The starting design is a nanobody that lays its three binding loops, CDR1, CDR2 and CDR3, across the β-sheet of a cold shock DNA-binding protein, a transcriptional regulator from Alphaproteobacteria. Every structure and every verdict here comes from prediction, not from measurement.

Target sequence: METIQDNNRQDENSLTGIVKWFNPGKGYGFIAPDQGGNDIFVHISAVQHAGLRKLNEGERVRFALQQREGRVAAIGIERLH

Starting nanobody: QVQLQESGGGLVQAGGSLRLSCTTSGRTSSILIVSWFRQAPGEEREFVGAIFLVVDILDYADSVKGRFTISRDNAKNTFYLQMNSLKTEDTAVYYCAALTVSAKGPDDDNFYWGQGTQVTVSS

Structure prediction before any mutation:
Amino acid sequence: METIQDNNRQDENSLTGIVKWFNPGKGYGFIAPDQGGNDIFVHISAVQHAGLRKLNEGERVRFALQQREGRVAAIGIERLH
Amino acid sequence: QVQLQESGGGLVQAGGSLRLSCTTSGRTSSILIVSWFRQAPGEEREFVGAIFLVVDILDYADSVKGRFTISRDNAKNTFYLQMNSLKTEDTAVYYCAALTVSAKGPDDDNFYWGQGTQVTVSS
């Protein structure tokens, strides 16, 4: 129990990846995580919350995962150089 | 893979209400978005509304805002479209569609589609 809580603190904005694609007209896209695994869904609301209008294919981002009912989406988006 | 089946369509008078159902089966935990579309004869398929499951956001076309509501019943793997204050212009075949985790690209919607249910609104 204790070790799980410590991981939450260390994992804030810890994931990185490359925007695979993002369609602002449809309001969503996907990020390919650097660590591998399934592409991560991102909704335009998370992009807007970061002060951005859209994401561009190929740009690097840092993000956290929002989990709900066994599903994940990217939140806390930050562009990287 | 995911399968979808719509039901609940029919004939209703203008001003009336109707509730459509979209029952999902298969790998339902992989669904990220459930959307409703409609198509009237001779027209292109038109977005009606969507529920984005992780972020828990509802989105509606302007033409239906305030009249249509999307809801869900997780125990039944079913999504609903409650249609109130129906107008003759709402006459169409209504489709539900599901986006899953394996999206290919922005121009290649990875939606699984139902077969549609007819809604006819008479004056």

Residues are numbered sequentially along each chain, not by an antibody scheme. The nanobody's Leu32, Ile33, Phe52 and Leu99 cover an aromatic patch formed by the target's Tyr28, Phe30 and Phe41. In CDR2, Val55 and Ile57 meet target His43, while Leu53 and Val54 lie against target Arg71, which also hydrogen-bonds to the CDR1 backbone. CDR3 reaches target Trp21 and Lys26, and framework residues Arg72 and Asn74 pair with target Glu69. Each mutant is made from, and compared with, the best design so far, called the working design.

The first mutant changes isoleucine 57 to leucine and leucine 99 to aspartate. The original side chains rest on target His43 and Tyr28, respectively. The modelled interaction gets far weaker, and neither swap is kept. No reliable pose emerges. Burying a carboxylate against an aromatic patch is a likely cost, although its effect cannot be separated from the change at position 57.

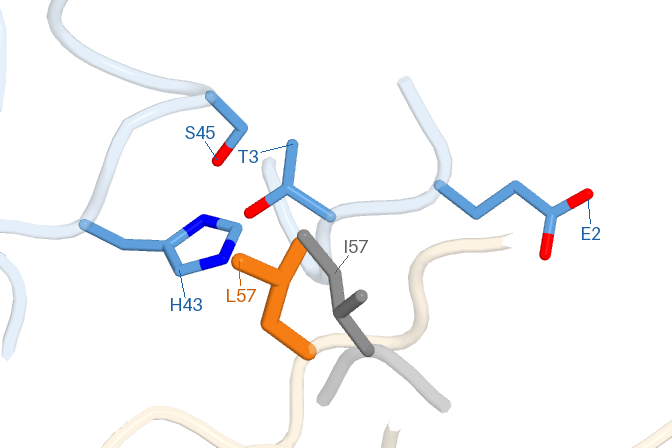
Isoleucine 57 to leucine, with the old side chain in gray, the new one in orange, and target Glu2, Thr3, His43 and Ser45 in blue. Dashes in these pictures mark polar contacts in a single prediction; some don't hold up in repeat predictions, and the text doesn't count them.

Valine 54 to leucine is paired with valine 101 to threonine. Val54 nestles among target Gln66, Arg71, Val72 and Ala73, whereas Val101, in CDR3, only grazes target Phe30. This mutant is a much poorer predicted binder. Leu54 trades its packing against target Gln66 for Arg68, Leu53 leaves target Arg71, and Asn74 loses its hydrogen bond to target Glu69. The longer side chain may push CDR2 out of place, though Thr101, which holds no lasting contact, could contribute.

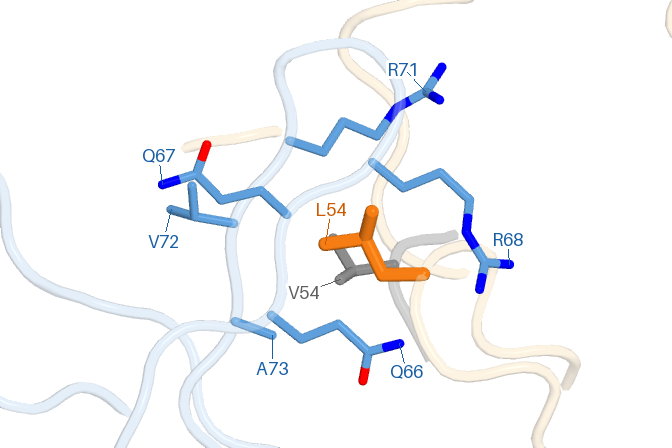
Valine 54 to leucine, among target Gln66, Gln67, Arg68, Arg71, Val72 and Ala73.

Asparagine 110 to tyrosine alters a CDR3 residue with no consistent hold on the target. The swap is predicted to be helpful and enters the working design. Tyr110 makes no lasting contact either, but Phe52 now reaches target Tyr28, and Pro106 gains a backbone hydrogen bond with target Lys26. The benefit therefore seems indirect, perhaps arising from how the loop settles.

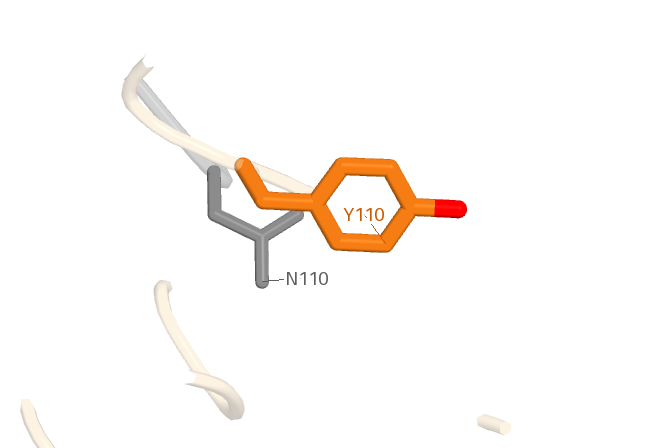
Asparagine 110 to tyrosine, with no target residue near enough to draw.

Leucine 53 to glycine removes a CDR2 side chain that leans on target Arg71. This is expected to hurt badly, so leucine stays. The mutant cannot be placed on the target with confidence. Arginine has a hydrocarbon stem that suits a nonpolar neighbour, and glycine probably sacrifices that packing while also loosening the loop.

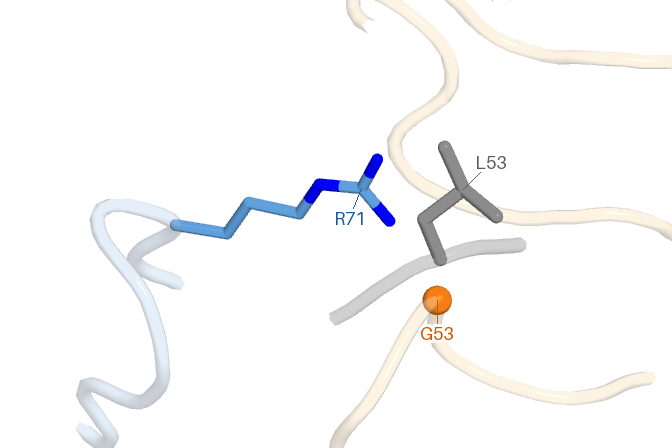
Leucine 53 to glycine, beside target Arg71.

The next mutant combines valine 54 to lysine with alanine 103 to valine. Val54 still sits among target Gln66, Arg71, Val72 and Ala73, while Ala103, in CDR3, now only brushes target Lys20. The pair is predicted to be very harmful and is dropped. With no dependable pose, any explanation is tentative, but a long, positive side chain seems ill suited to a small site next to an arginine. The added bulk at position 103 may also matter.

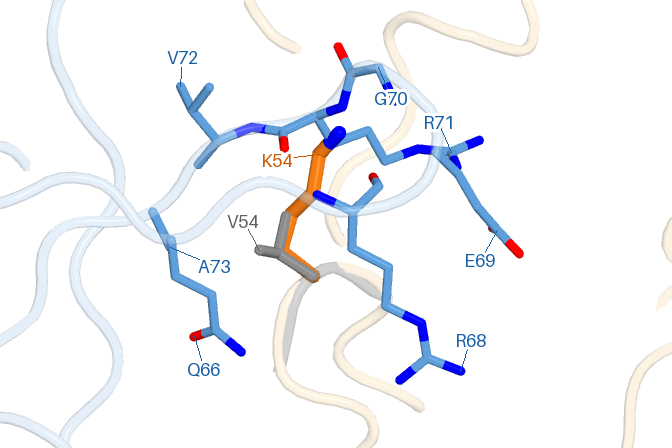
Valine 54 to lysine, laid onto the earlier design's pose, with target Gln66, Arg68, Glu69, Gly70, Arg71, Val72 and Ala73.

Serine 29 to glutamate comes together with proline 106 to alanine. In the working design, Ser29 of CDR1 has a backbone hydrogen bond with target Arg71. Pro106 lies against target Trp21 and Asn23 and has its backbone bond with Lys26. The modelled interaction gets weaker, and both original residues remain. Glu29 only skims the arginine, and Ala106 has no stable contact. Losing proline's rigid ring beside a tryptophan is a plausible cause, but both sites give something up.

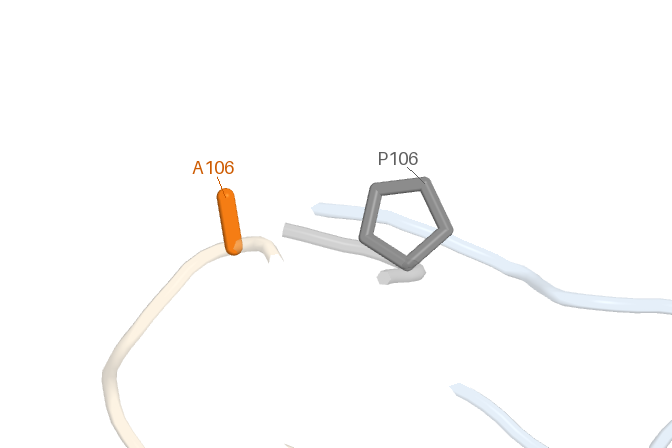
Proline 106 to alanine, with the old binder laid onto the new pose and no target residue within drawing range.

Tyrosine 110 to methionine and phenylalanine 111 to glutamine replace adjacent CDR3 aromatics, neither in regular contact with the target. The result is a better predicted binder, and both swaps are carried forward. Met110 lightly touches target Tyr28, and Asp108 gains a backbone hydrogen bond with target Lys26. Meanwhile, Asp109 gives up its salt bridge to that lysine and its hydrogen bond to target Tyr28. This exchange suggests that the loop has shifted, but it does not show which swap is responsible.

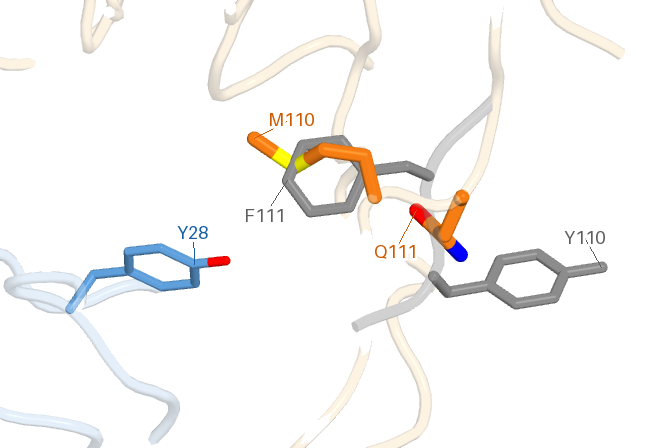
Tyrosine 110 to methionine and phenylalanine 111 to glutamine, with target Tyr28 and the old binder laid onto the new pose.

Leucine 99 to methionine changes a CDR3 side chain that now spans target Tyr28 and Phe30. The swap is predicted to be harmless but brings no gain, so the working design keeps leucine. Met99 covers the same rings, presumably because it is similarly sized, nonpolar and flexible enough to fit.

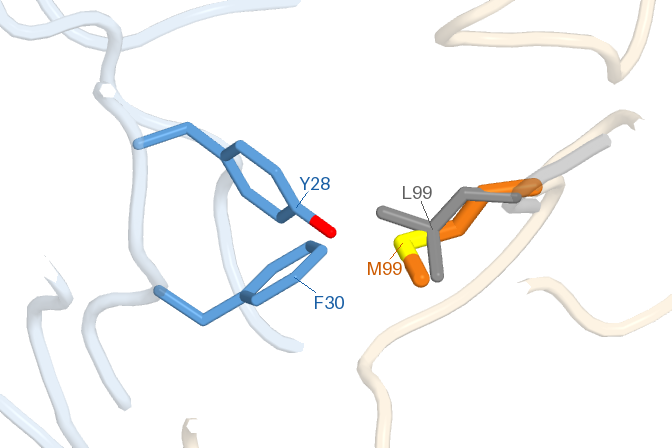
Leucine 99 to methionine, next to target Tyr28 and Phe30.

Serine 29 to tyrosine puts a large ring at a position linked through the backbone to target Arg71. The modelled interaction is essentially unchanged, and serine stays. Tyr29 retains the hydrogen bond, which suggests that side-chain size matters little here as long as the main chain holds its place.

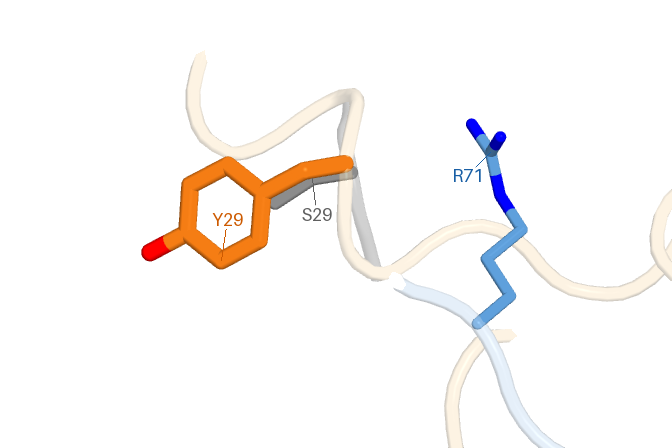
Serine 29 to tyrosine, near target Arg71.

Another mutant joins threonine 28 to tyrosine with phenylalanine 52 to tryptophan. The nanobody's Thr28 has a backbone hydrogen bond with target Arg71, and Phe52 fits against target Tyr28, Phe41 and His43. Together the swaps are expected to hurt a great deal, and they are discarded. Both new residues keep the old partners, so the contacts do not explain the loss. Tryptophan may be too bulky for the site, but it is not tested alone.

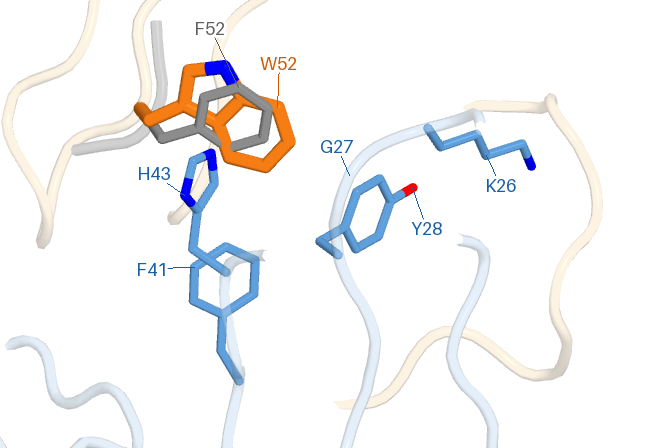
Phenylalanine 52 to tryptophan, with target Lys26, Gly27, Tyr28, Phe41 and His43.

Phenylalanine 52 to histidine replaces that same ring, which touches target Tyr28, Phe41 and His43, with a smaller, more polar one. The mutant is a far poorer predicted binder and is set aside. His52 holds on to target His43 only. A ring as such is apparently not enough, and the site seems to need phenylalanine's broad nonpolar face.

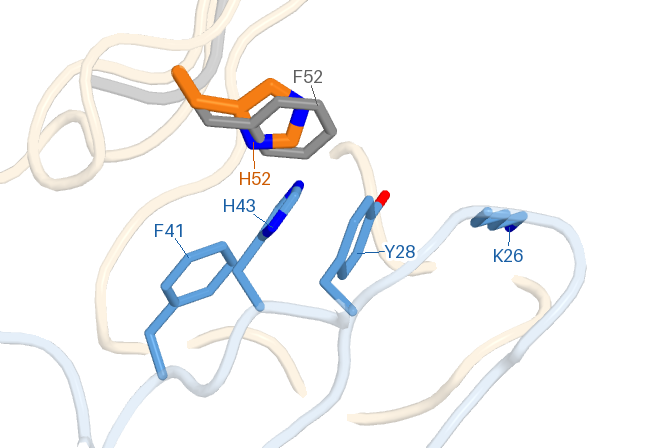
Phenylalanine 52 to histidine, with target Lys26, Tyr28, Phe41 and His43.

Phenylalanine 52 to leucine offers the same target rings an aliphatic partner. The modelled interaction gets weaker, though less so than with histidine, and phenylalanine is retained. Leu52 also reaches only target His43. Val54 and Val55 pick up target Phe41, but Val54 loses target Gln66 and Ser29 loses its bond with target Arg71. Nonpolar character probably supplies part of what this position needs, with phenylalanine's size and flat shape supplying the rest.

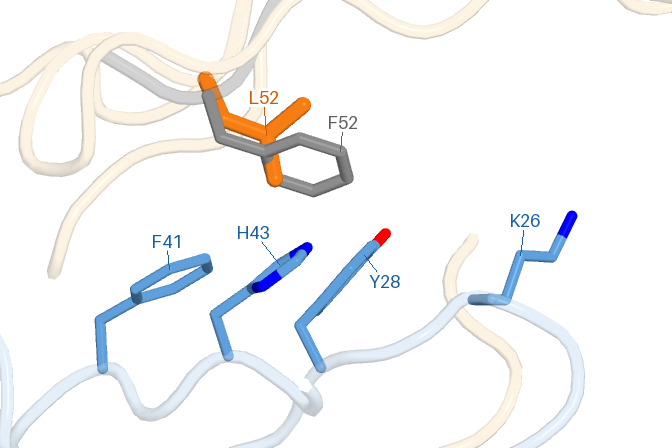
Phenylalanine 52 to leucine, with target Lys26, Tyr28, Phe41 and His43.

Leucine 99 to tyrosine introduces an aromatic side chain where leucine meets target Tyr28 and Phe30. Predicted to be strongly harmful, the swap is not adopted. Tyr99 touches the same residues, so its partners alone give no explanation. Since methionine is tolerated, tyrosine's rigid bulk or its hydroxyl group may be the difficulty.

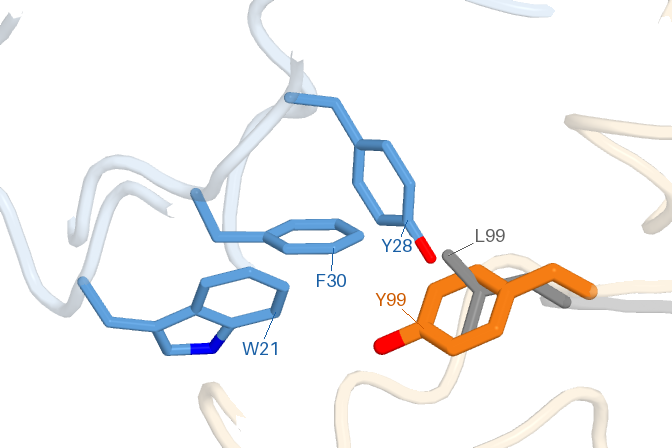
Leucine 99 to tyrosine, near target Trp21, Tyr28 and Phe30.

Glycine 105 to glutamine adds a side chain where CDR3 just brushes target Trp21. Predicted binding stays about level, and the working design keeps glycine. Gln105 forms backbone hydrogen bonds with target Trp21 and Asp39 and lies against target Phe30 and Asp39. Val101 and Ala103 also reach target Asn38, while Asp108 replaces Pro106 against target Trp21. The new contacts may merely offset the cost of rearranging the loop and stripping water from polar groups.

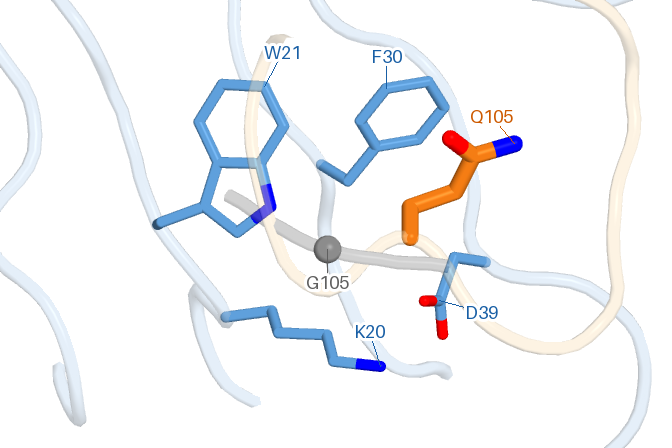
Glycine 105 to glutamine, with target Lys20, Trp21, Phe30 and Asp39 and the old binder laid onto the new pose.

Valine 101 to asparagine makes a CDR3 position polar. In the working design, the valine has no persistent target contact. The modelled interaction gets stronger, and the swap is kept. Asn101 only grazes target Phe30, but Lys104 gains a backbone hydrogen bond with target Trp21. Asparagine allows backbone shapes that the β-branched valine disfavors, which may let the loop sit more comfortably.

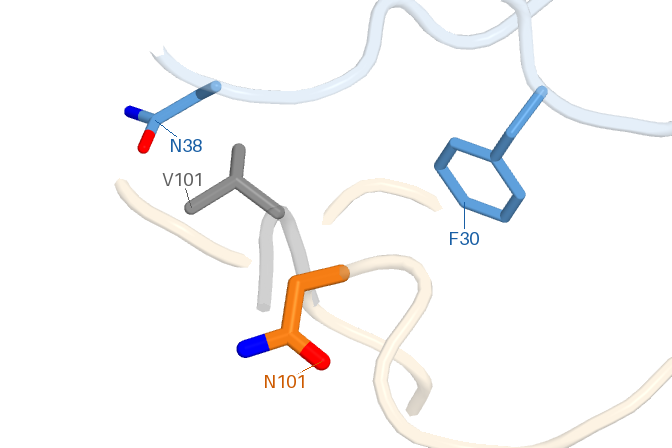
Valine 101 to asparagine, near target Phe30 and Asn38.

Serine 29 to glutamine and isoleucine 31 to tyrosine enlarge CDR1 residues that each have a backbone hydrogen bond with target Arg71. The combination is expected to hurt and is left behind. Those bonds survive, but Asp56 loses a salt bridge with target Arg68, and Asn74 loses its hydrogen bond to target Glu69. One or both larger side chains may shift the nanobody against this stretch of the target.

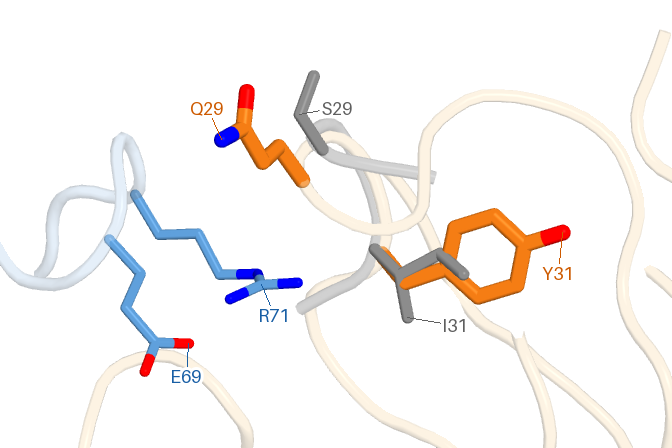
Serine 29 to glutamine and isoleucine 31 to tyrosine, with target Glu69 and Arg71.

Leucine 32 to phenylalanine is combined with methionine 110 to glutamate. Leu32, in CDR1, rests on target Phe30 and Phe41, while Met110 lightly touches target Tyr28. The modelled interaction becomes much weaker, and the working design stands. Phe32 keeps the same partners, and Glu110 has no regular contact. Crowding on the aromatic patch or an extra negative charge beside the nanobody's Asp108 and Asp109 could be responsible, and this mutant cannot distinguish them.

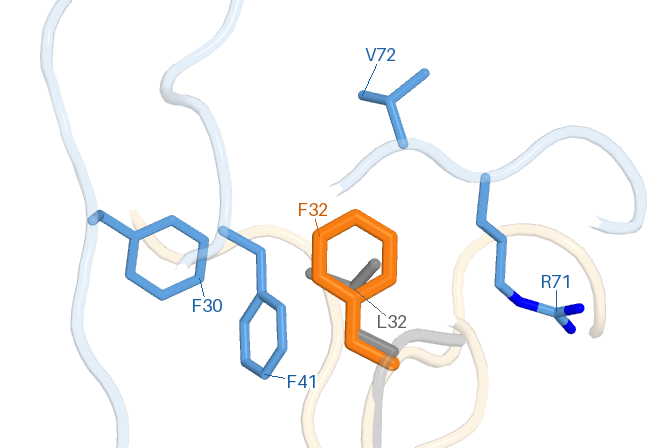
Leucine 32 to phenylalanine, with target Phe30, Phe41, Arg71 and Val72.

The best design overall differs from the start by valine 101 to asparagine, asparagine 110 to methionine and phenylalanine 111 to glutamine. It is a far better predicted binder than the starting nanobody, and its interface is modelled with confidence.

Final nanobody: QVQLQESGGGLVQAGGSLRLSCTTSGRTSSILIVSWFRQAPGEEREFVGAIFLVVDILDYADSVKGRFTISRDNAKNTFYLQMNSLKTEDTAVYYCAALTNSAKGPDDDMQYWGQGTQVTVSS

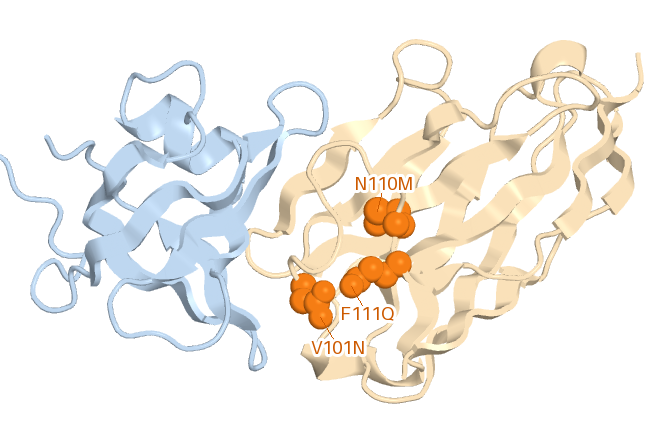
The whole final complex, with the target in pale blue, the nanobody in pale orange and the side chains that differ from the start as orange spheres.

For this target, the predictions favor closely fitted nonpolar side chains over its Tyr28, Phe30, Phe41 and His43. The nanobody provides them through Leu32, Ile33, Phe52, Val55, Ile57 and Leu99. Phenylalanine fares best at position 52, and position 99 accepts leucine or methionine. Around target Arg71, the favored arrangement keeps Leu53, the compact Val54 and the CDR1 backbone hydrogen bonds, flanked by Asp56 pairing with target Arg68 and by Arg72 and Asn74 pairing with target Glu69.

The predicted gains come from CDR3 positions that hardly touch the target, with Asn101 and the Met110–Gln111 pair accompanying new backbone hydrogen bonds to target Trp21 and Lys26. Single swaps argue against histidine or leucine at 52, glycine at 53 and tyrosine at 99. Paired swaps add less certain warnings against longer side chains at 54, a charge at 99, the loss of Pro106, and extra aromatic bulk at 31, 32 or 52.